The target is a HicB-like antitoxin domain protein from bacteria of the Terrabacteria group. Its site combines strands, neighbouring loops rich in acidic residues, and one face of a helix. The binder is a nanobody, with each chain numbered sequentially rather than by an antibody scheme.

Target sequence: MTLREKIHATVYPGDQSGYVAECEEFAIVTQGQTLDEIMQNLSEAIALYLEDEDLNQLQVVAQPSIIVTFELVPQYA

Starting nanobody: EVQLVESGGGLVQPGGSLRLSCAASGFTLSEHVMYWVRQAPGKGLEWVSEIFGRRGRTKYPDSVKGRFTISRDNAKNTLYLQMNSLRPEDTAVYYCAKRAPGGPRHAFDYRGQGTLVTVSS

Predicted complex (target, then binder):
Amino acid sequence: MTLREKIHATVYPGDQSGYVAECEEFAIVTQGQTLDEIMQNLSEAIALYLEDEDLNQLQVVAQPSIIVTFELVPQYA
Amino acid sequence: EVQLVESGGGLVQPGGSLRLSCAASGFTLSEHVMYWVRQAPGKGLEWVSEIFGRRGRTKYPDSVKGRFTISRDNAKNTLYLQMNSLRPEDTAVYYCAKRAPGGPRHAFDYRGQGTLVTVSS
Repeated sequence: MTLREKIHATVYPGDQSGYVAECEEFAIVTQGQTLDEIMQNLSEAIALYLEDEDLNQLQVVAQPSIIVTFELVPQYA
Repeated sequence: EVQLVESGGGLVQPGGSLRLSCAASGFTLSEHVMYWVRQAPGKGLEWVSEIFGRRGRTKYPDSVKGRFTISRDNAKNTLYLQMNSLRPEDTAVYYCAKRAPGGPRHAFDYRGQGTLVTVSS
């Protein structure tokens, strides 16, 4: 049996300001005003989710790597 | 300021249907994990649906799966719960709730005052 070693998330601009990060595999959505904040908040949210859940039921290793895709909006002059 | 206001509760016979609404203000629904939770008399809170992500992905516990459908209208910033095939054990006060940022899966920082659903002959 193979446990999931990677978790995927997408970071995109928020509707008003800042950024939103949402996870593909689990119901995890978090926010931050800067890219540094959103990365920290995403890592913390994933860790808390995994601490509170049954890892065998989620089929994920205890310390998965997080693959983050950033969605940027180009700025034209 | 964050506000959640539930409506649509009432008395319904077993096998009936109801649609609950939750008007949200002060935040964008699609940028958070949103829930419907319920509290039967003398019981604790039980989550009954979850919606998250830009595409509106949903999850349900086995007790309501196939009978309840969570949805949202982002233009109206409103959350819905369609409840079908209602049973007497579905009698409860229903709340919409917003998950706390960075918290455990079913920890929420805001909920409304609730709307009562009574399923009885």

All structures and effects here come from structure prediction, with no binding measured. Each mutant is made from, and compared with, the best design so far, and every mutation is in the nanobody.

What happens when Phe52→Tyr and Arg54→Gly in CDR2 join Arg105→Lys in CDR3? Phe52 rests on target Phe26 and Ala27, and Arg105 on target Tyr49. Arg54 lies against target Tyr12, forms a salt bridge with Glu71 and hydrogen-bonds through its backbone to Glu22. Predicted binding is greatly reduced, and no reliable pose emerges. Losing the arginine at 54 is a plausible cause, though the three mutations cannot be separated.

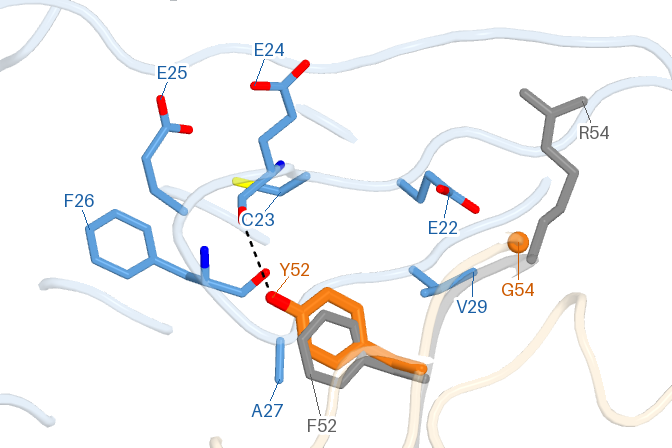
Phe52→Tyr and Arg54→Gly near target Glu22, Phe26 and Ala27, with old side chains gray, new ones orange and target residues blue. The close-ups each come from a single predicted structure, whose polar contacts are dashed; the discussion ignores those that don't recur across predictions.

Does Gly103→Leu matter, where CDR3 only grazes target Leu48? It is predicted to be harmless, but brings no gain and is not kept. Binder Pro101 now meets target Thr30, yet the leucine hardly reaches Leu48, so it probably buries little extra surface.

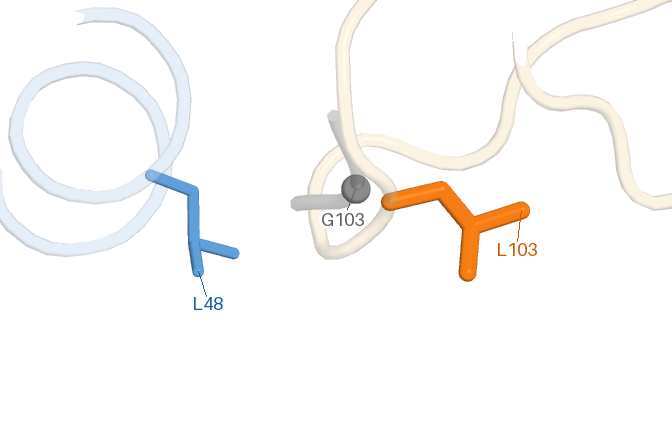
Gly103→Leu beside target Leu48.

What does Phe52→Val do, removing the ring that rests on target Phe26 and Ala27? Predicted binding is improved, and this becomes the best design so far. Valine keeps the Ala27 contact, while binder Arg55 gains a backbone hydrogen bond to target Glu22. A smaller side chain may let CDR2 settle against that strand.

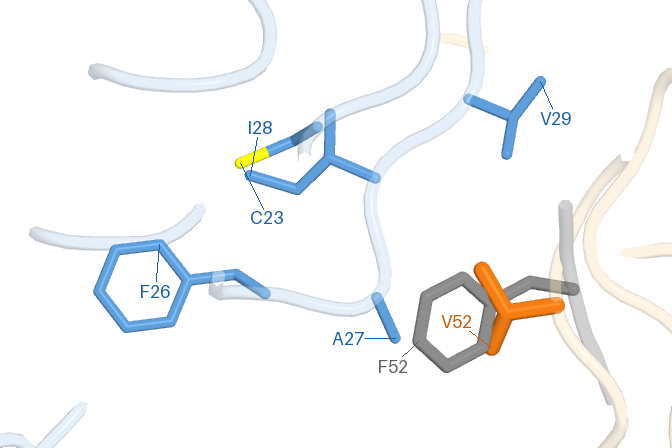
Phe52→Val near target Phe26, Ala27 and Val29.

How do Val33→Leu, Gly53→Lys and Arg54→Trp fare together? Val33 in CDR1 sits on target Val29, Gly53 skims target Glu22 and Val29, and Arg54 engages target Tyr12, Glu22 and Glu71. The set is predicted to be very harmful, leaving the nanobody without a dependable placement. Crowding against the strands and loss of the salt bridge are both possible reasons.

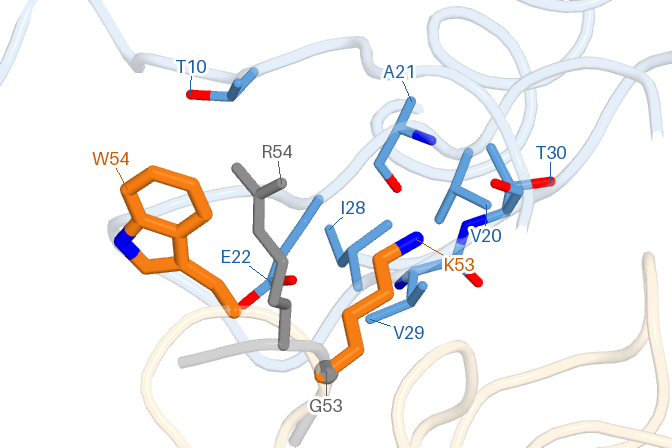
Arg54→Trp and Gly53→Lys, overlaid on the earlier pose, near target Val20, Glu22 and Val29.

What follows from Gly102→Met, where CDR3 lightly brushes target Thr30, Ala45 and Leu48? Predicted binding is essentially unchanged, and the mutant is set aside. Methionine stretches along the target helix over Asn41, Glu44, Ala45 and Leu48. The contacts do not explain why this brings no benefit.

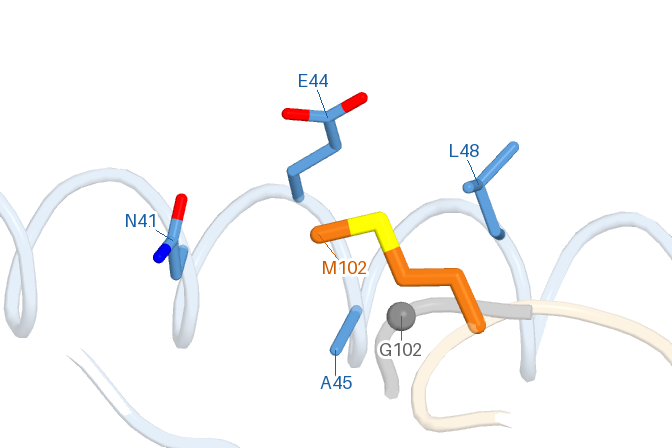
Gly102→Met with target Asn41, Glu44, Ala45 and Leu48.

And if Gly102→Met comes with Arg99→Leu and Arg105→Lys? Gly102 brushes the helix, Arg99 hydrogen-bonds to the backbone of target Ala27, and Arg105 leans on target Tyr49. This combination is predicted to be helpful, and all three are carried forward. Met102 meets target Asn41 and Glu44, while Leu99 only grazes target Ala27 and Lys105 target Asp52. Methionine alone was neutral, so replacing one or both arginines probably contributes, though the contacts do not show how.

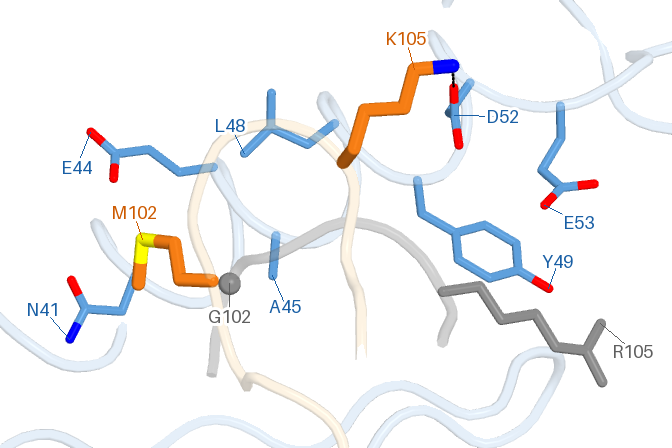
Gly102→Met and Arg105→Lys near target Asn41, Glu44, Tyr49 and Asp52.

What about Val52→Phe in this new background, where valine touches target Ala27? Predicted binding is sharply reduced. The ring reaches target Phe26, Ala27 and Val29, but two hydrogen bonds disappear: binder Arg55 to target Glu22, and binder Arg57 to target Phe26. Its bulk seems to push CDR2 out of position.

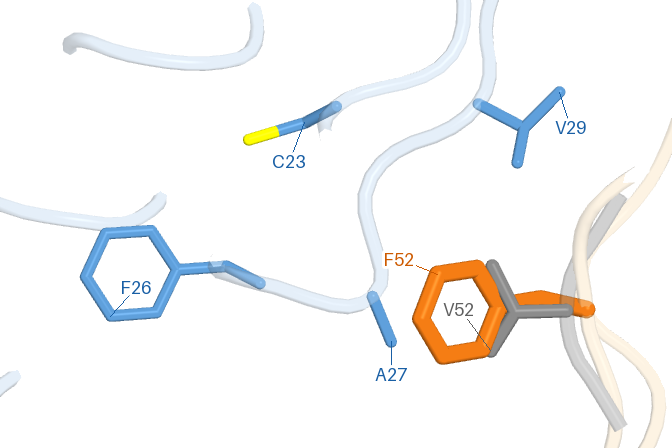
Val52→Phe among target Cys23, Phe26, Ala27 and Val29.

How does CDR2 respond to Val52→Trp, Arg55→Lys and Arg57→Trp? Val52 touches target Ala27, and the Arg55 backbone bonds to target Glu22. Arg57 lies on target Glu24 and hydrogen-bonds to the backbones of Cys23, Glu24 and Phe26. These mutations are predicted to be harmful. Trp52 covers target Phe26, Ala27 and Val29 and bonds to the backbones of Cys23 and Phe26, while binder Lys105 reaches target Tyr49. However, Lys55 has no lasting contact and Trp57 retains only the packing on Glu24. The new bonds may only partly repay those lost.

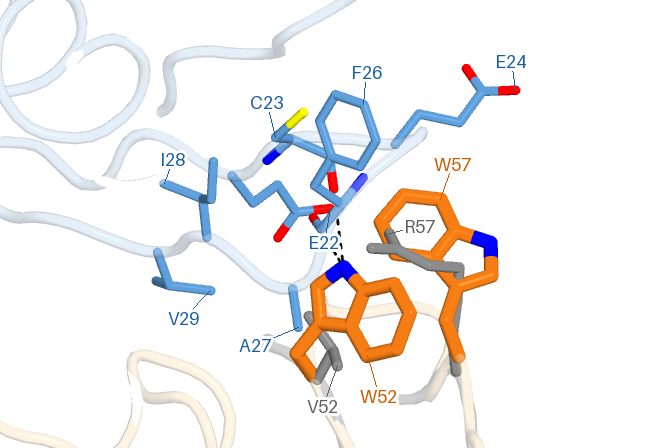
Val52→Trp and Arg57→Trp near target Cys23, Glu24, Phe26 and Ala27.

Does Lys105→Pro make a difference, given that lysine scarcely reaches target Asp52? It is predicted to be harmless, with no advantage, and is not adopted. Proline fits against target Tyr49 and Glu53, contacts that apparently add little on their own.

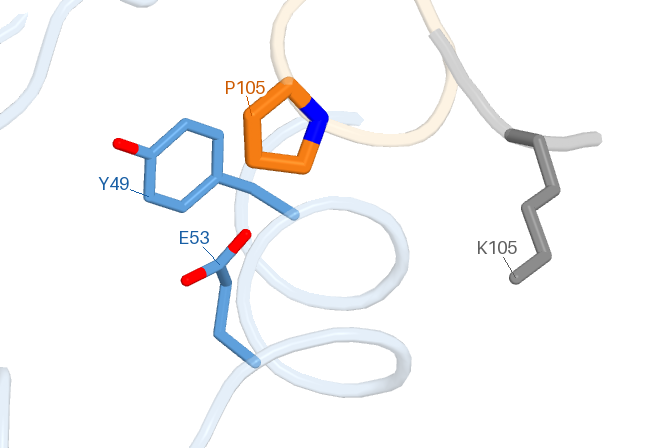
Lys105→Pro beside target Tyr49 and Glu53, with the old binder overlaid on the new pose.

What comes of Val33→Met, Arg55→Asn and Met102→Ser? Val33 sits on target Ala27 and Val29, Arg55 bonds to target Glu22, and Met102 lies on target Asn41 and Glu44. Predicted binding is severely reduced, and the pose becomes uncertain. Methionine may be too long for position 33, and serine offers the helix little surface, but neither is tested alone.

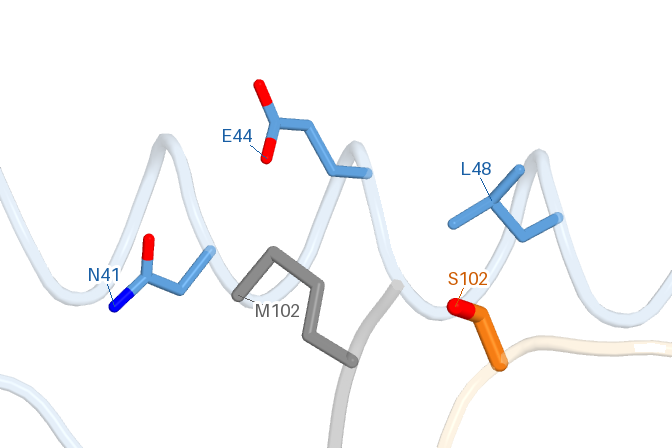
Met102→Ser, overlaid on the earlier pose, near target Asn41, Glu44 and Leu48.

Where do His32→Tyr, Leu99→Gly and Lys105→Pro lead? His32 lies against target Gln31 and hydrogen-bonds to it, while Leu99 and Lys105 just skim target Ala27 and Asp52 respectively. Predicted binding is improved, making this the best design so far. Tyr32 rests on Gln31 without the bond, Gly99 makes no stable contact, Pro105 meets target Tyr49 and Glu53, and binder Met102 extends to target Leu48. Since proline alone was neutral, the gain probably involves the broader ring at 32, the room freed at 99, or the mutations acting together.

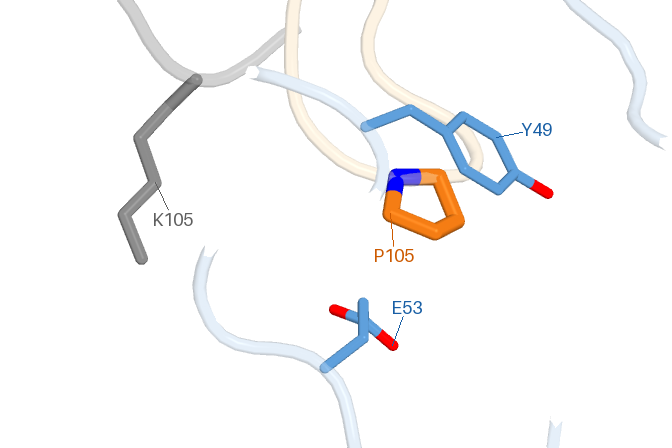
Lys105→Pro with target Tyr49 and Glu53, the old binder superimposed on the new pose.

What is the effect of Leu29→Phe, Tyr32→Asn and Pro105→Arg? Binder Leu29 has no regular target partner, Tyr32 rests on target Gln31, and Pro105 on target Tyr49 and Glu53. Together they are predicted to be harmful. Phe29 still lacks a partner, Arg105 keeps both of proline's, and binder Arg55 gains a salt bridge to target Glu24. Asn32 merely grazes target Val29 and Gln31, making the lost ring a likely suspect.

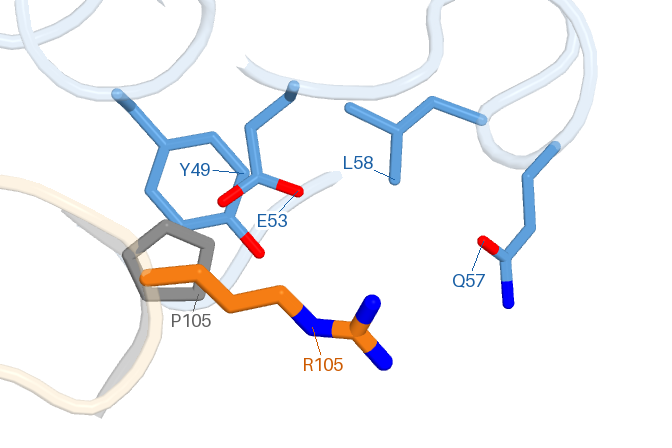
Pro105→Arg near target Tyr49, Glu53, Gln57 and Leu58.

What if Tyr32→Asn instead accompanies Pro101→His and Pro104→Ser? Tyr32 covers target Gln31, Pro101 lies on target Thr30 with a backbone hydrogen bond, and Pro104 brushes target Leu48 and Tyr49. Here predicted binding is greatly reduced. Asn32 again makes only glancing contact. His101 stays on Thr30 and bonds to Gln31 but loses the backbone bond, Ser104 meets target Asp52, and binder Arg57 stops packing against target Glu24. Removing two prolines may loosen CDR3, compounding the loss of the ring.

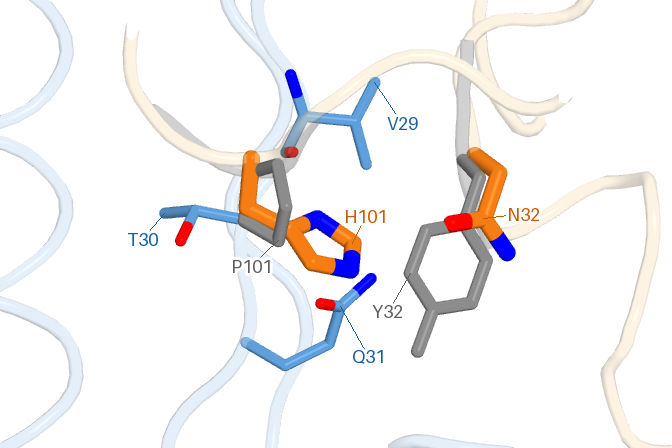
Pro101→His and Tyr32→Asn beside target Val29, Thr30 and Gln31.

How does Gly53→Pro fare, where glycine lightly touches target Tyr12, Glu22 and Val29? This single mutation is predicted to be very harmful, and no trustworthy pose results. CDR2 probably needs either the small size of glycine or backbone angles that proline cannot adopt.

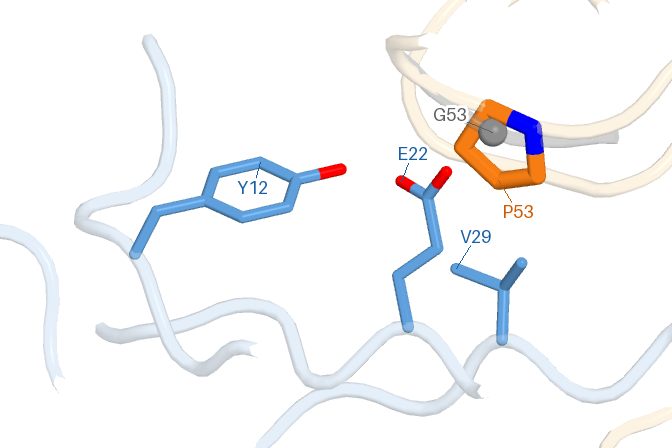
Gly53→Pro, overlaid on the earlier pose, near target Tyr12, Glu22 and Val29.

What do Thr28→Tyr, Glu31→Ile and Arg55→Asn bring? Thr28 grazes target Asp15. Glu31 lies against target Gly14, Asp15 and Val20, bonds to the Asp15 backbone, and uses its own backbone to bond to target Gln31. Arg55 bonds to target Glu22. Predicted binding is reduced. Tyr28 now rests on Asp15 and Asn55 preserves the backbone bond, but Ile31 keeps only Val20 and Gln31. Its nonpolar side chain cannot hydrogen-bond to the target loop, which may explain the decline.

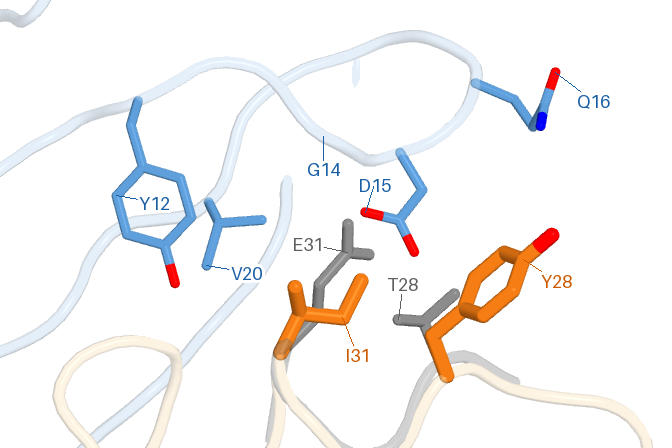
Glu31→Ile and Thr28→Tyr near target Gly14, Asp15 and Val20.

What does Pro101→Leu do, where proline lies on target Thr30 and hydrogen-bonds to it? Predicted binding is about unchanged, so proline stays. Leucine keeps both interactions and reaches target Gln31, while binder Tyr32 gains a hydrogen bond to Gln31 and binder Arg55 a salt bridge to target Glu24. The backbone bond may matter more here than the proline ring.

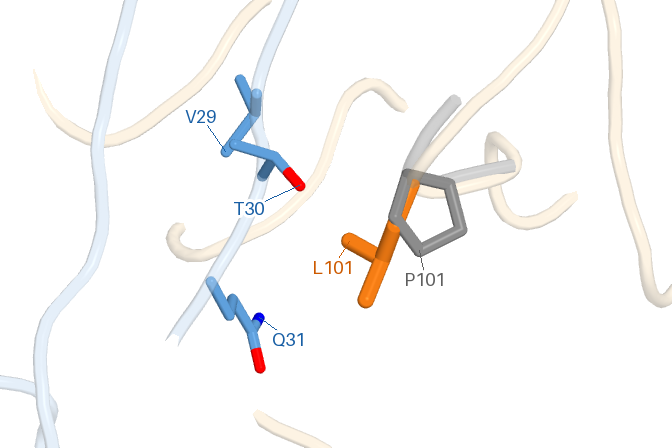
Pro101→Leu beside target Val29, Thr30 and Gln31.

The best design overall carries His32→Tyr, Phe52→Val, Arg99→Gly, Gly102→Met and Arg105→Pro. Its predicted binding is greatly improved over the start, and its interface is modelled with confidence.

Final nanobody: EVQLVESGGGLVQPGGSLRLSCAASGFTLSEYVMYWVRQAPGKGLEWVSEIVGRRGRTKYPDSVKGRFTISRDNAKNTLYLQMNSLRPEDTAVYYCAKGAPMGPPHAFDYRGQGTLVTVSS

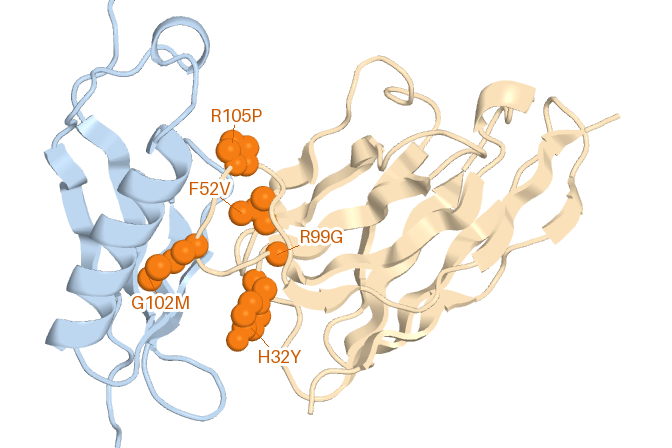
The whole final complex, with the target pale blue, the binder pale orange and side chains that differ from the start as orange spheres.

What, then, does this target want from a binder? The predictions favor a CDR2 that fits closely, with a compact valine at 52 and glycine at 53, the two choices best supported by single mutations. Around them, Arg54 pairs with target Glu71, the backbones of 54 and 55 bond to target Glu22, and Arg57 bonds to the target backbone at Cys23, Glu24 and Phe26. In CDR1, on evidence from combined mutations, they favor a hydrogen-bonding glutamate at 31, an aromatic ring at 32 against target Gln31, and a small hydrophobic residue at 33.

In CDR3, the favored design has glycine at 99, a backbone bond from 101 to target Thr30 that proline or leucine can supply, and nonpolar Met102 and Pro105 along the helix, although neither of those two helps alone. The predictions argue against aromatic bulk at 52 and proline at 53, and less directly against enlarging 33, shrinking 32 to asparagine, or replacing Glu31, Arg54 or Arg57. Extra contacts alone do not ensure better predicted binding, especially when they cost backbone hydrogen bonds.